# An antibody Fv against a STAS-like domain

## The starting interface

The target is a STAS-like domain-containing protein from Alteromonadales: MSEGIMEYKINLAKDFSEFPFGRYKDTDGEFTGEAFREDHLRPILIKIKSEDTLLIDLADVAIGIGSSFLNESFAGAVKKGYIDKESFLKILKIKCDDDLYEKEIKEYIIDATMNKNARS

The starting design pairs a heavy and a light variable domain: VH: EVQLLESGGGLVQPGGSLRLSCAASGFTISDYVSMWVRQAPGKGLEWVSGIGSYTGSTVYADSVKGRFTISRDNSKNTLYLQMNSLRAEDTAVYYCAYLRPPSGGRPLEYIWGQGTMVTVSS VL: DIQMTQSPSTLSASVGDRVTITCRASQSVNNNLAWYQQKPGKAPKLLIYKASTLQSGVPSRFSGSGSGTEFTLTISSLQPDDFATYYCQQLLNLFTFGQGTKVEIK

Backbone model:
Amino acid sequence: MSEGIMEYKINLAKDFSEFPFGRYKDTDGEFTGEAFREDHLRPILIKIKSEDTLLIDLADVAIGIGSSFLNESFAGAVKKGYIDKESFLKILKIKCDDDLYEKEIKEYIIDATMNKNARS
Amino acid sequence: EVQLLESGGGLVQPGGSLRLSCAASGFTISDYVSMWVRQAPGKGLEWVSGIGSYTGSTVYADSVKGRFTISRDNSKNTLYLQMNSLRAEDTAVYYCAYLRPPSGGRPLEYIWGQGTMVTVSS
Amino acid sequence: DIQMTQSPSTLSASVGDRVTITCRASQSVNNNLAWYQQKPGKAPKLLIYKASTLQSGVPSRFSGSGSGTEFTLTISSLQPDDFATYYCQQLLNLFTFGQGTKVEIK
């Protein structure tokens, strides 16, 4: 049985793209926040337990990561109901060279409301 | 010793095609984000296209999307830019460039070629 | 598309002067901004990345500041080797450059 504490890991650059940008697949290209949320975050978030962790490693992205991407990815997961904001803040760990992304991501999660702003 | 050699530039008529090459030695291009940057005569720098090291993700400036294709051949350590439907405003020196993020106190690495001239004129 | 606007376009200065160049982004790029020096016929040379981090081998008279939408490159005491054109570049999306600032001898 899978009884142990799970430590899930995603490396944004290596597992998804070095060029993450924008919100929606149909308007902003291939490597959007929607794509990352649906293809990488959702499969983990719908099964993650309160004692588990999810590490998002941003250190290998050679470029900046835009606010629209981060909002659609992380706040979008709360808005879609894949995880509630309190659970997400508990399990989420962000690895980067500075703490600016971590603060930004957590602020977006805190500000998210479920099912109110689909594709705003 | 790090060396970059761009080639494939020249004079071409509007609507024509060219393929630029950037052969690298002294480092492995698949460890870097690879890019093309251009500069029209007397003008500033314009980023054109990039291709990612891990996934091979490609991105293009709006001015070239649909006309230019970036690619690479890791076995030849060479970056390419296929340029189709060329216009007079594509006239520029084209640089290849390679970017690797800083890590553990190592500075950002940004390696530039010397450039190759593309002239689109009737 | 994130537009980068530099000012001034051209600057006349003497050796020893303090030189300030400004770069403004059309939307926030946080600290994802680089500064380059370019001399005629040469590829650009990276001076500063992450808005304020000096690249290895670049003289300490160069410094960068700012975040969000407004950024400044400063040369504290201009040297003969510093007469060149300077570009900012955002490294967030599509990596647009400013139009450049030419620093000329007065």
């Amino acid at each position: 049985m899978s009884e142990g504490i799970m430590e899930y890991k995603i490396n944004l650059a290596k597992d998804f793209s070095e060029f993450p940008f924008g919100r929606y697949k149909d308007t902003d290209g291939e490597f959007t926040g929607e794509a990352f949320r649906e293809d990488h975050l959702r499969p983990i978030l719908i099964k993650i337990k309160s004692e588990d962790t999810l590490l998002i490693d941003l250190a290998d992205v050679a470029i900046g990561i835009g606010s629209s991407f981060l909002n659609e990815s992380f706040a979008g997961a709360v808005k879609k109901g894949y995880i509630d904001k309190e659970s997400f803040l508990k399990i989420l760990k962000i690895k980067c060279d500075d703490d600016l992304y971590e603060k930004e991501i957590k602020e977006y999660i805190i500000d998210a409301t479920m099912n109110k702003n689909a594709r705003s | 010793e790090v060396q970059l050699l761009e080639s494939g530039g020249g004079l071409v008529q509007p609507g024509g095609s060219l393929r630029l090459s950037c052969a690298a030695s002294g480092f492995t291009i698949s460890d870097y984000v690879s890019m093309w940057v251009r500069q029209a005569p007397g003008k500033g720098l314009e980023w054109v296209s990039g291709i990612g090291s891990y996934t091979g993700s490609t991105v293009y400036a709006d001015s070239v999307k649909g006309r230019f294709t970036i690619s690479r051949d890791n076995s030849k350590n060479t970056l390419y830019l296929q340029m189709n439907s060329l216009r007079a405003e594509d006239t520029a020196v084209y640089y290849c460039a390679y970017l690797r993020p800083p890590s553990g106190g190592r500075p950002l690495e940004y390696i530039w070629g010397q450039g190759t001239m593309v002239t689109v004129s009737s | 598309d994130i537009q980068m606007t530099q000012s001034p376009s051209t600057l006349s200065a003497s050796v020893g002067d303090r030189v300030t160049i400004t770069c403004r982004a059309s939307q926030s790029v946080n600290n994802n901004l680089a500064w380059y020096q370019q001399k005629p016929g040469k590829a650009p040379k990276l001076l500063i990345y992450k808005a304020s981090t000096l690249q290895s081998g670049v003289p300490s008279r160069f410094s960068g500041s700012g975040s969000g939408t407004e950024f400044t490159l400063t040369i504290s005491s201009l040297q003969p080797d510093d007469f060149a054109t300077y570009y900012c570049q955002q490294l967030l999306n599509l990596f647009t450059f400013g139009q450049g600032t030419k620093v000329e001898i007065k």

All structures and outcomes here are computed, and none has experimental support. Numbering runs sequentially along each chain, and binder residues are marked heavy or light.

The Fv sits mainly on two target loops. Heavy CDR-H2 covers the loop carrying S17, E18 and F19, reaching the helical residues A13 and K14 beside it. Light CDR-L3 lies along target I63 to G66 and touches F19 and F21. Heavy CDR-H3 meets target D60 and A62, and light CDR-L1 reaches Y101. Each step modifies the baseline, the best design so far.

## CDR-H2 and the light-chain contacts

Step 1 swaps heavy S53->N and light N32->Y. The serine hydrogen-bonds to target E18 through backbone and side chain, while the asparagine touches target G64 and bonds to Y101. The predicted interface is better, and the pair enters the baseline. Light Y32 keeps those contacts and adds packing on target Y101. Heavy N53 retains only the backbone bond, but heavy T55 gains contacts with E18 and heavy Y54 reaches target D60. Aromatic packing and a resettled CDR-H2 may both contribute.

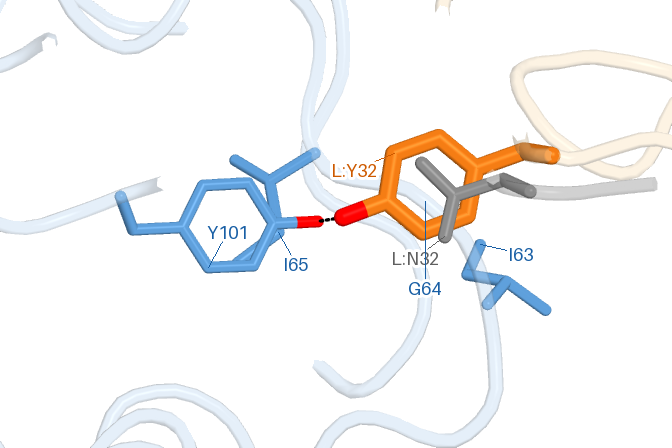
Light N32->Y beside target G64 and Y101, with the old side chain gray, the new one orange and target residues blue. Dashes in these pictures mark polar contacts in a single prediction; the text goes by what most predictions agree on, which may be fewer bonds.

Step 2 tries heavy Y54->D and heavy T55->I. The tyrosine lies against target A13, K14, E18 and D60, and the threonine touches K14 and hydrogen-bonds to E18. The prediction is a large regression, so the baseline stays. The variant cannot be placed with confidence. Putting a carboxylate near two target acids while removing a hydroxyl is a plausible cause.

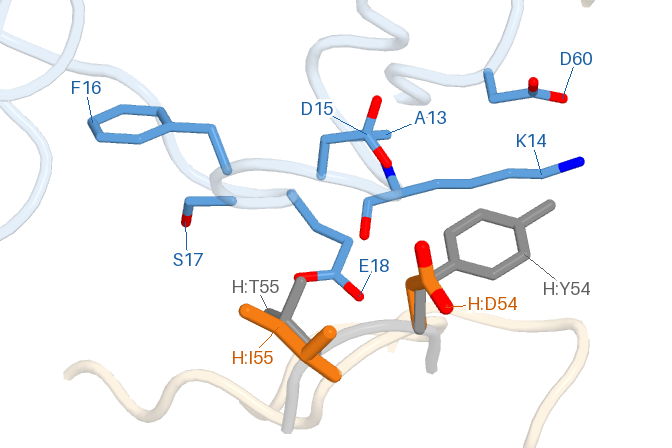
Heavy Y54->D and T55->I, laid onto the earlier pose, near target K14, E18 and D60.

Step 3 combines heavy T58->F, at a residue grazing target F31, with light N93->R, at one resting on F21. A loss in affinity is predicted, and neither is kept. The phenylalanine packs on F31, while the arginine leaves F21 to bond with target I65 and S67 and form a salt bridge with E104. These gains may not repay the lost F21 contact and looser CDR-H2 packing on target E18 and D60.

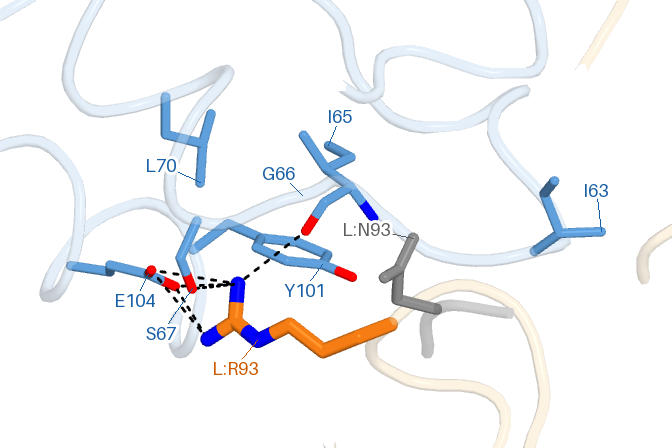
Light N93->R near target I65, S67 and E104, with the old binder laid onto the new pose.

Step 4 makes heavy N53->K and light N30->S. The former asparagine bonds to target E18 through its backbone, and the latter has no stable contact. Modelled binding deteriorates sharply, and both are dropped. The lysine keeps the backbone bond but forms no salt bridge, and heavy T55 loses its hold on E18. The longer side chain may disturb the loop.

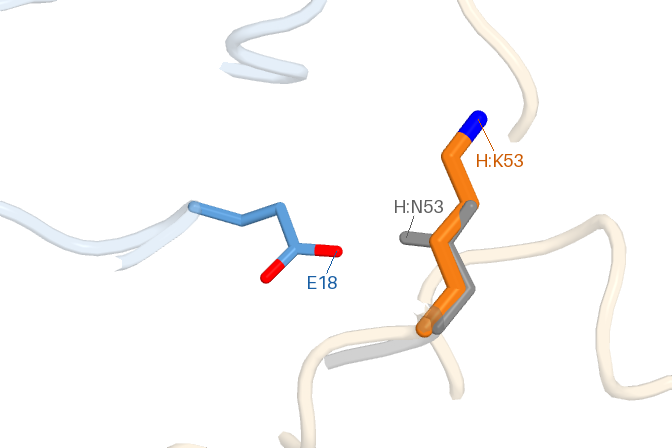
Heavy N53->K beside target E18.

Step 5 tests heavy T55->Y and light N93->S, replacing a hydrogen-bonding partner of target E18 and a contact with F21. The prediction is a probable, severe impairment, leaving the baseline in place. The serine still touches F21. The tyrosine adds packing on target A13 but loses the side-chain bond to E18, suggesting that bulk is a poor substitute for a well-placed hydroxyl.

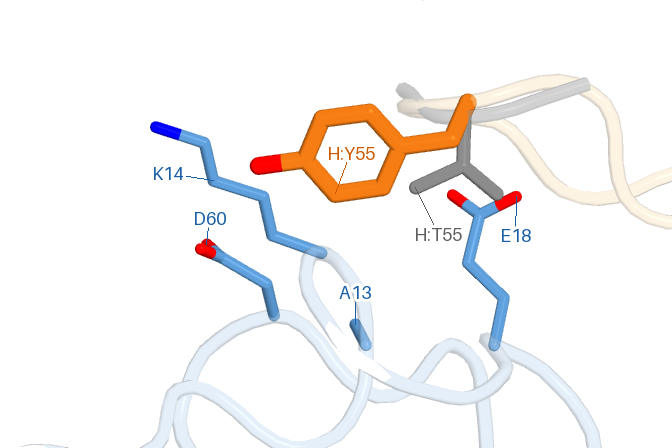
Heavy T55->Y near target A13, K14 and E18, with the old binder laid onto the new pose.

Step 6 pairs heavy Y54->D with heavy S57->H. The tyrosine spans target A13, K14, E18 and D60, and the serine bonds to S17 and touches F31. Predicted binding appears greatly diminished, and the pair is discarded. The histidine touches S17 and F31 and bonds to the target F16 backbone. The aspartate packs only on K14 and brings its charge close to E18, so repulsion and lost surface are likely causes, as in step 2.

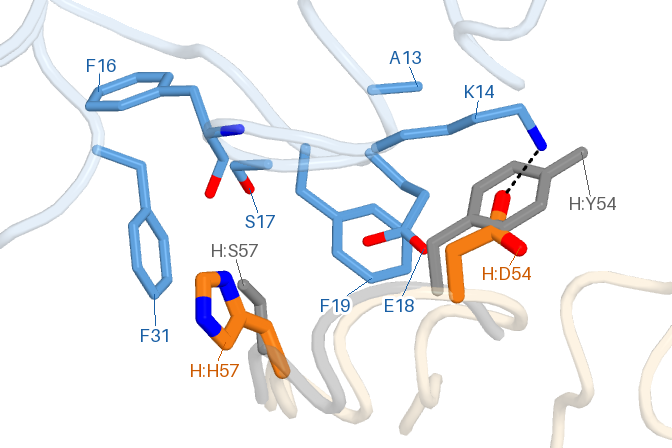
Heavy Y54->D and S57->H near target K14, F16, S17, E18 and F31.

Step 7 swaps the same tyrosine, heavy Y54->F, along with heavy R100->N, a CDR-H3 position without lasting target contact. The modelled interface is likely better, and both join the baseline. The phenylalanine packs on target K14, E18 and D60 and keeps the backbone bond, so the hydroxyl seems dispensable. Heavy N100 makes no steady contact either, and light L94 now touches target F21. The contacts do not clearly explain the gain.

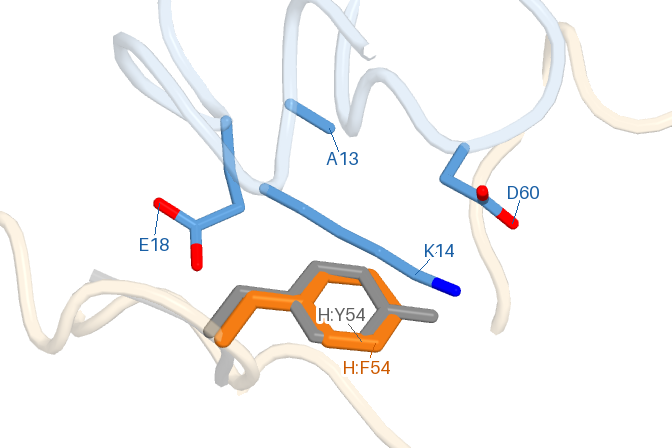
Heavy Y54->F among target A13, K14, E18 and D60.

## Around target F19 and the A62 to G66 loop

Step 8 introduces light L91->Y and light F95->Y. The leucine shares a backbone hydrogen bond with target G64, and the phenylalanine packs on F19 and I63. This is a predicted improvement, and both are carried forward. Those contacts persist, and light Y95 adds a hydrogen bond to the target A62 backbone. A hydroxyl that finds a partner without disturbing the ring's packing could explain the gain, though light Y91 may share the credit.

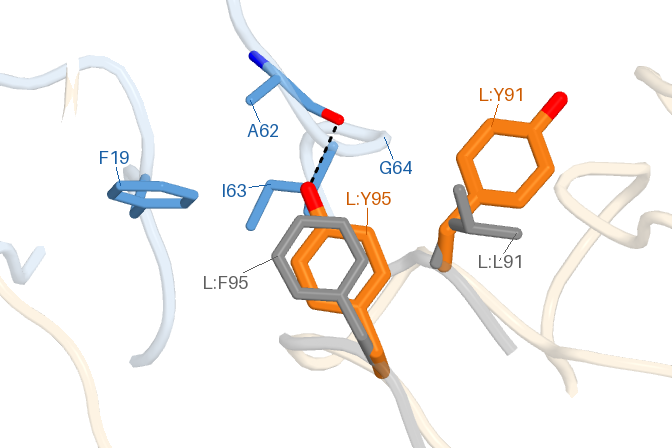
Light L91->Y and F95->Y against target F19, A62, I63 and G64.

Step 9 tries heavy G50->S, where the glycine only brushes target F19, and heavy N53->Y, at a backbone bond to E18. Computed affinity falls steeply, so neither is adopted. The serine packs on F19 and the tyrosine bonds to target D60, but heavy V33 loses F19 and heavy S57 loses target S17 and F31. The added bulk seems to displace existing contacts.

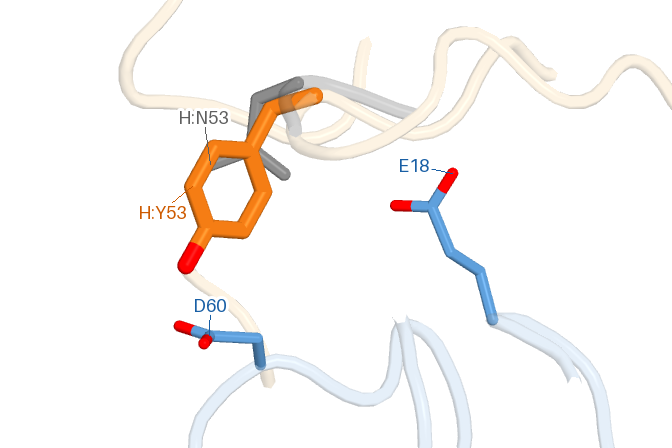
Heavy N53->Y near target E18 and D60, with the old binder laid onto the new pose.

Step 10 changes that glycine again, heavy G50->K, with light L92->W, where the leucine lies along target G64, I65 and G66. Predicted binding deteriorates badly, and the baseline stands. No reliable pose emerges. Either large side chain could crowd the interface, and the lysine would also bring a charge near F19.

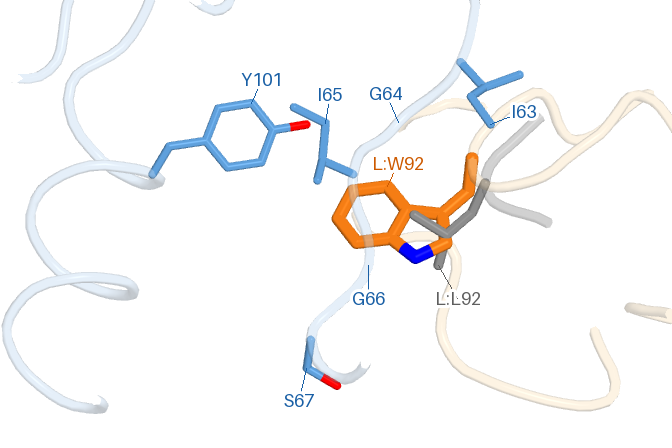
Light L92->W, laid onto the earlier pose, beside target G64, I65 and G66.

Step 11 makes light L94->F and light Y95->W. The leucine touches target F21, while the tyrosine packs on F19 and I63 and bonds to A62. The model points to a major impairment, and both are set aside. Light F94 spreads over F19, F21 and I63, but light W95 lacks the A62 bond and light L92 loses target G66. The larger rings apparently cost more than they add.

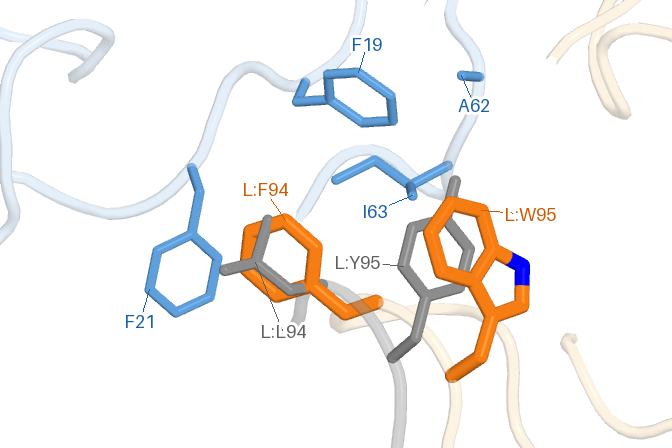
Light L94->F and Y95->W near target F19, F21, A62 and I63.

Step 12 swaps heavy V33->F and heavy V59->F. Both valines touch target F19, the first also meeting A62 and the second F31. With these rings, modelled binding appears much weaker, so the valines stay. The packing partners remain, and heavy F33 adds target E18. However, heavy T55 loses its backbone bond to E18 and heavy S57 its bond to target S17, as though CDR-H2 were pushed out of place.

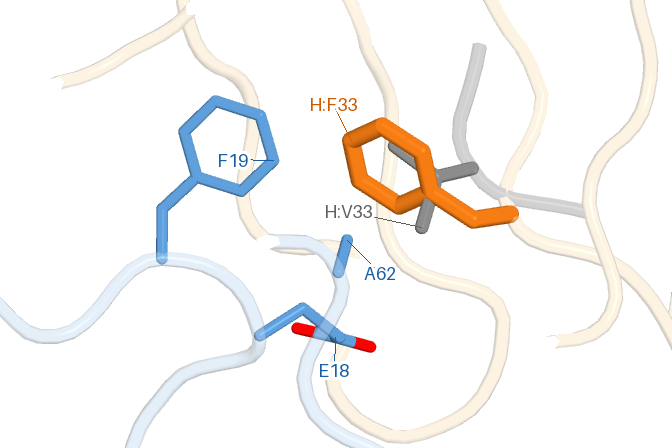
Heavy V33->F beside target E18, F19 and A62.

## The edge at target D97 and Y101

Step 13 combines heavy G104->H and light Y32->E. The glycine's backbone bonds to target D97, and the tyrosine touches G64 and bonds to Y101. The predicted interface is likely worse, and the baseline holds. The glutamate keeps both contacts, whereas the histidine has no steady partner. Losing the D97 bond may matter, as may replacing a ring with a charge.

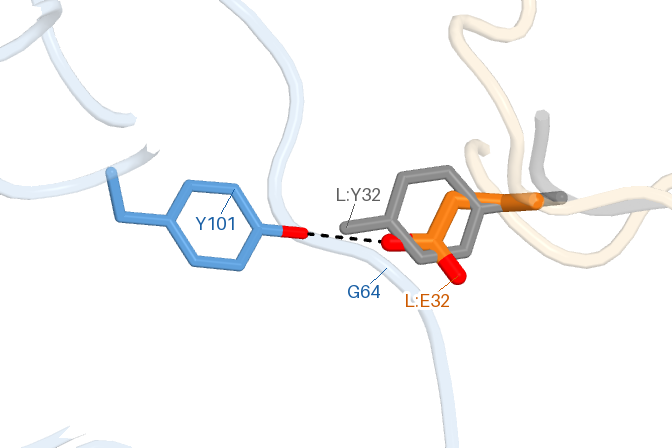
Light Y32->E near target G64 and Y101.

Step 14 tests heavy T58->P, at the marginal contact with target F31, and light Y32->F, at the contact with G64 and Y101. A regression is predicted, and neither is retained. The phenylalanine packs on G64 and Y101 but cannot hydrogen-bond. The proline still skims F31, while the bonds from heavy S57 to target S17 and heavy G104 to D97 disappear. Any of these losses could contribute.

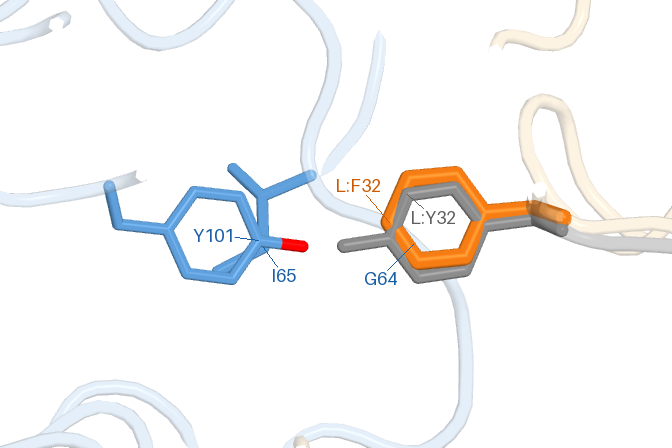
Light Y32->F beside target G64, I65 and Y101.

Step 15 repeats light Y32->F, now with heavy P101->I, where the proline has no steady contact in this baseline. Predicted affinity is essentially unchanged, so the baseline is kept. The isoleucine packs on target D60, and the phenylalanine again trades the Y101 bond for packing. This suggests the proline swap was the larger problem in step 14, unless the isoleucine compensates here.

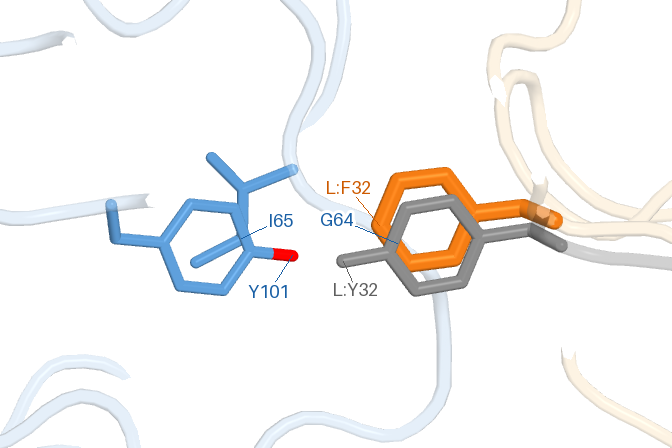
Light Y32->F with target G64, I65 and Y101.

## Target K14, E18 and F21

Step 16 makes heavy F54->W and light N93->V. The phenylalanine covers target A13, K14, E18 and D60, and the asparagine rests on F21. Computed binding remains comparable, and the baseline is not replaced. Both new residues preserve the old contacts, so these sites appear to tolerate a larger ring and a small nonpolar side chain, respectively.

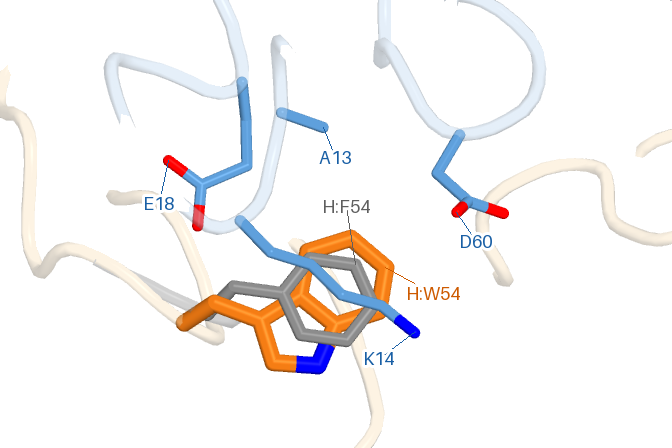
Heavy F54->W against target A13, K14, E18 and D60.

Step 17 swaps heavy I51->V, at a faint contact with target F19, and heavy F54->P, at the ring spanning A13, K14, E18 and D60. A severe impairment is predicted, and both are dropped. The valine changes little, but the proline touches only K14 and loses the backbone bond to E18. Proline has neither a broad ring face nor a backbone NH, which probably accounts for the drop.

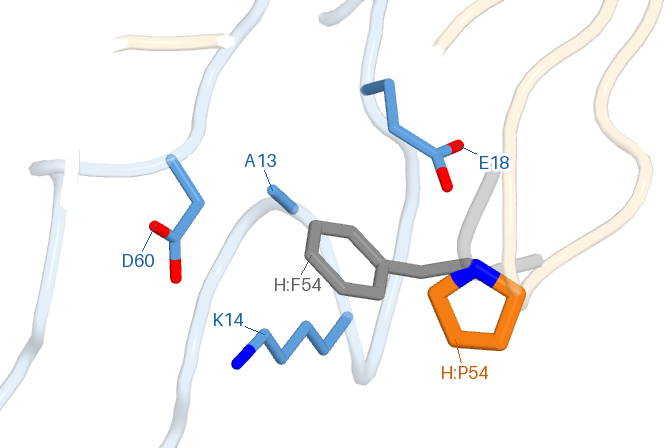
Heavy F54->P near target A13, K14, E18 and D60.

## The interface as a whole

The best design is the baseline from step 8: VH: EVQLLESGGGLVQPGGSLRLSCAASGFTISDYVSMWVRQAPGKGLEWVSGIGNFTGSTVYADSVKGRFTISRDNSKNTLYLQMNSLRAEDTAVYYCAYLNPPSGGRPLEYIWGQGTMVTVSS VL: DIQMTQSPSTLSASVGDRVTITCRASQSVNNYLAWYQQKPGKAPKLLIYKASTLQSGVPSRFSGSGSGTEFTLTISSLQPDDFATYYCQQYLNLYTFGQGTKVEIK

It carries heavy S53->N, Y54->F and R100->N, with light N32->Y, L91->Y and F95->Y. Its predicted binding is far better than the start's, and its interface is modelled with confidence.

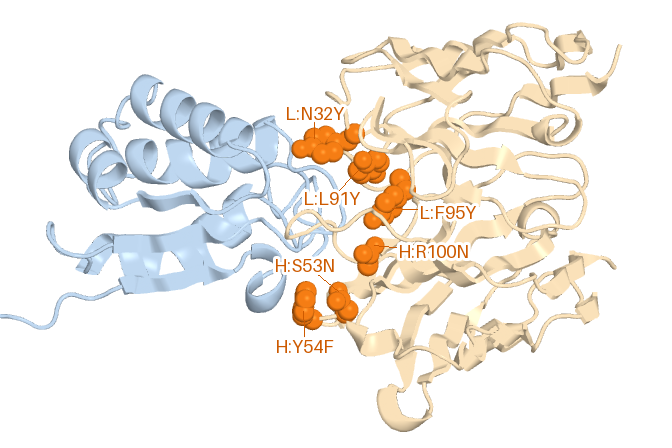
The final complex, with the target pale blue, the binder pale orange and side chains that differ from the start as orange spheres.

The predictions favor a CDR-H2 that holds target E18 through the backbones of heavy 53 to 55 and the hydroxyl of heavy T55, with heavy S57 bonding to target S17. Heavy 54 does best as an aromatic, while the modest valines at heavy 33 and 59 suit target F19. On the light chain, they favor tyrosine at 95 for the target A62 backbone, a backbone bond from 91 to G64, leucine at 92, and an aromatic at 32 beside target Y101. Glycine at heavy 104 preserves the bond to target D97.

Since every swap came with a partner, individual blame is inferred. Still, the predictions argue against aspartate or proline at heavy 54, larger residues at heavy 50, 53 and 55, and extra rings around target F19. New contacts repeatedly fail to pay off when established hydrogen bonds are lost alongside them.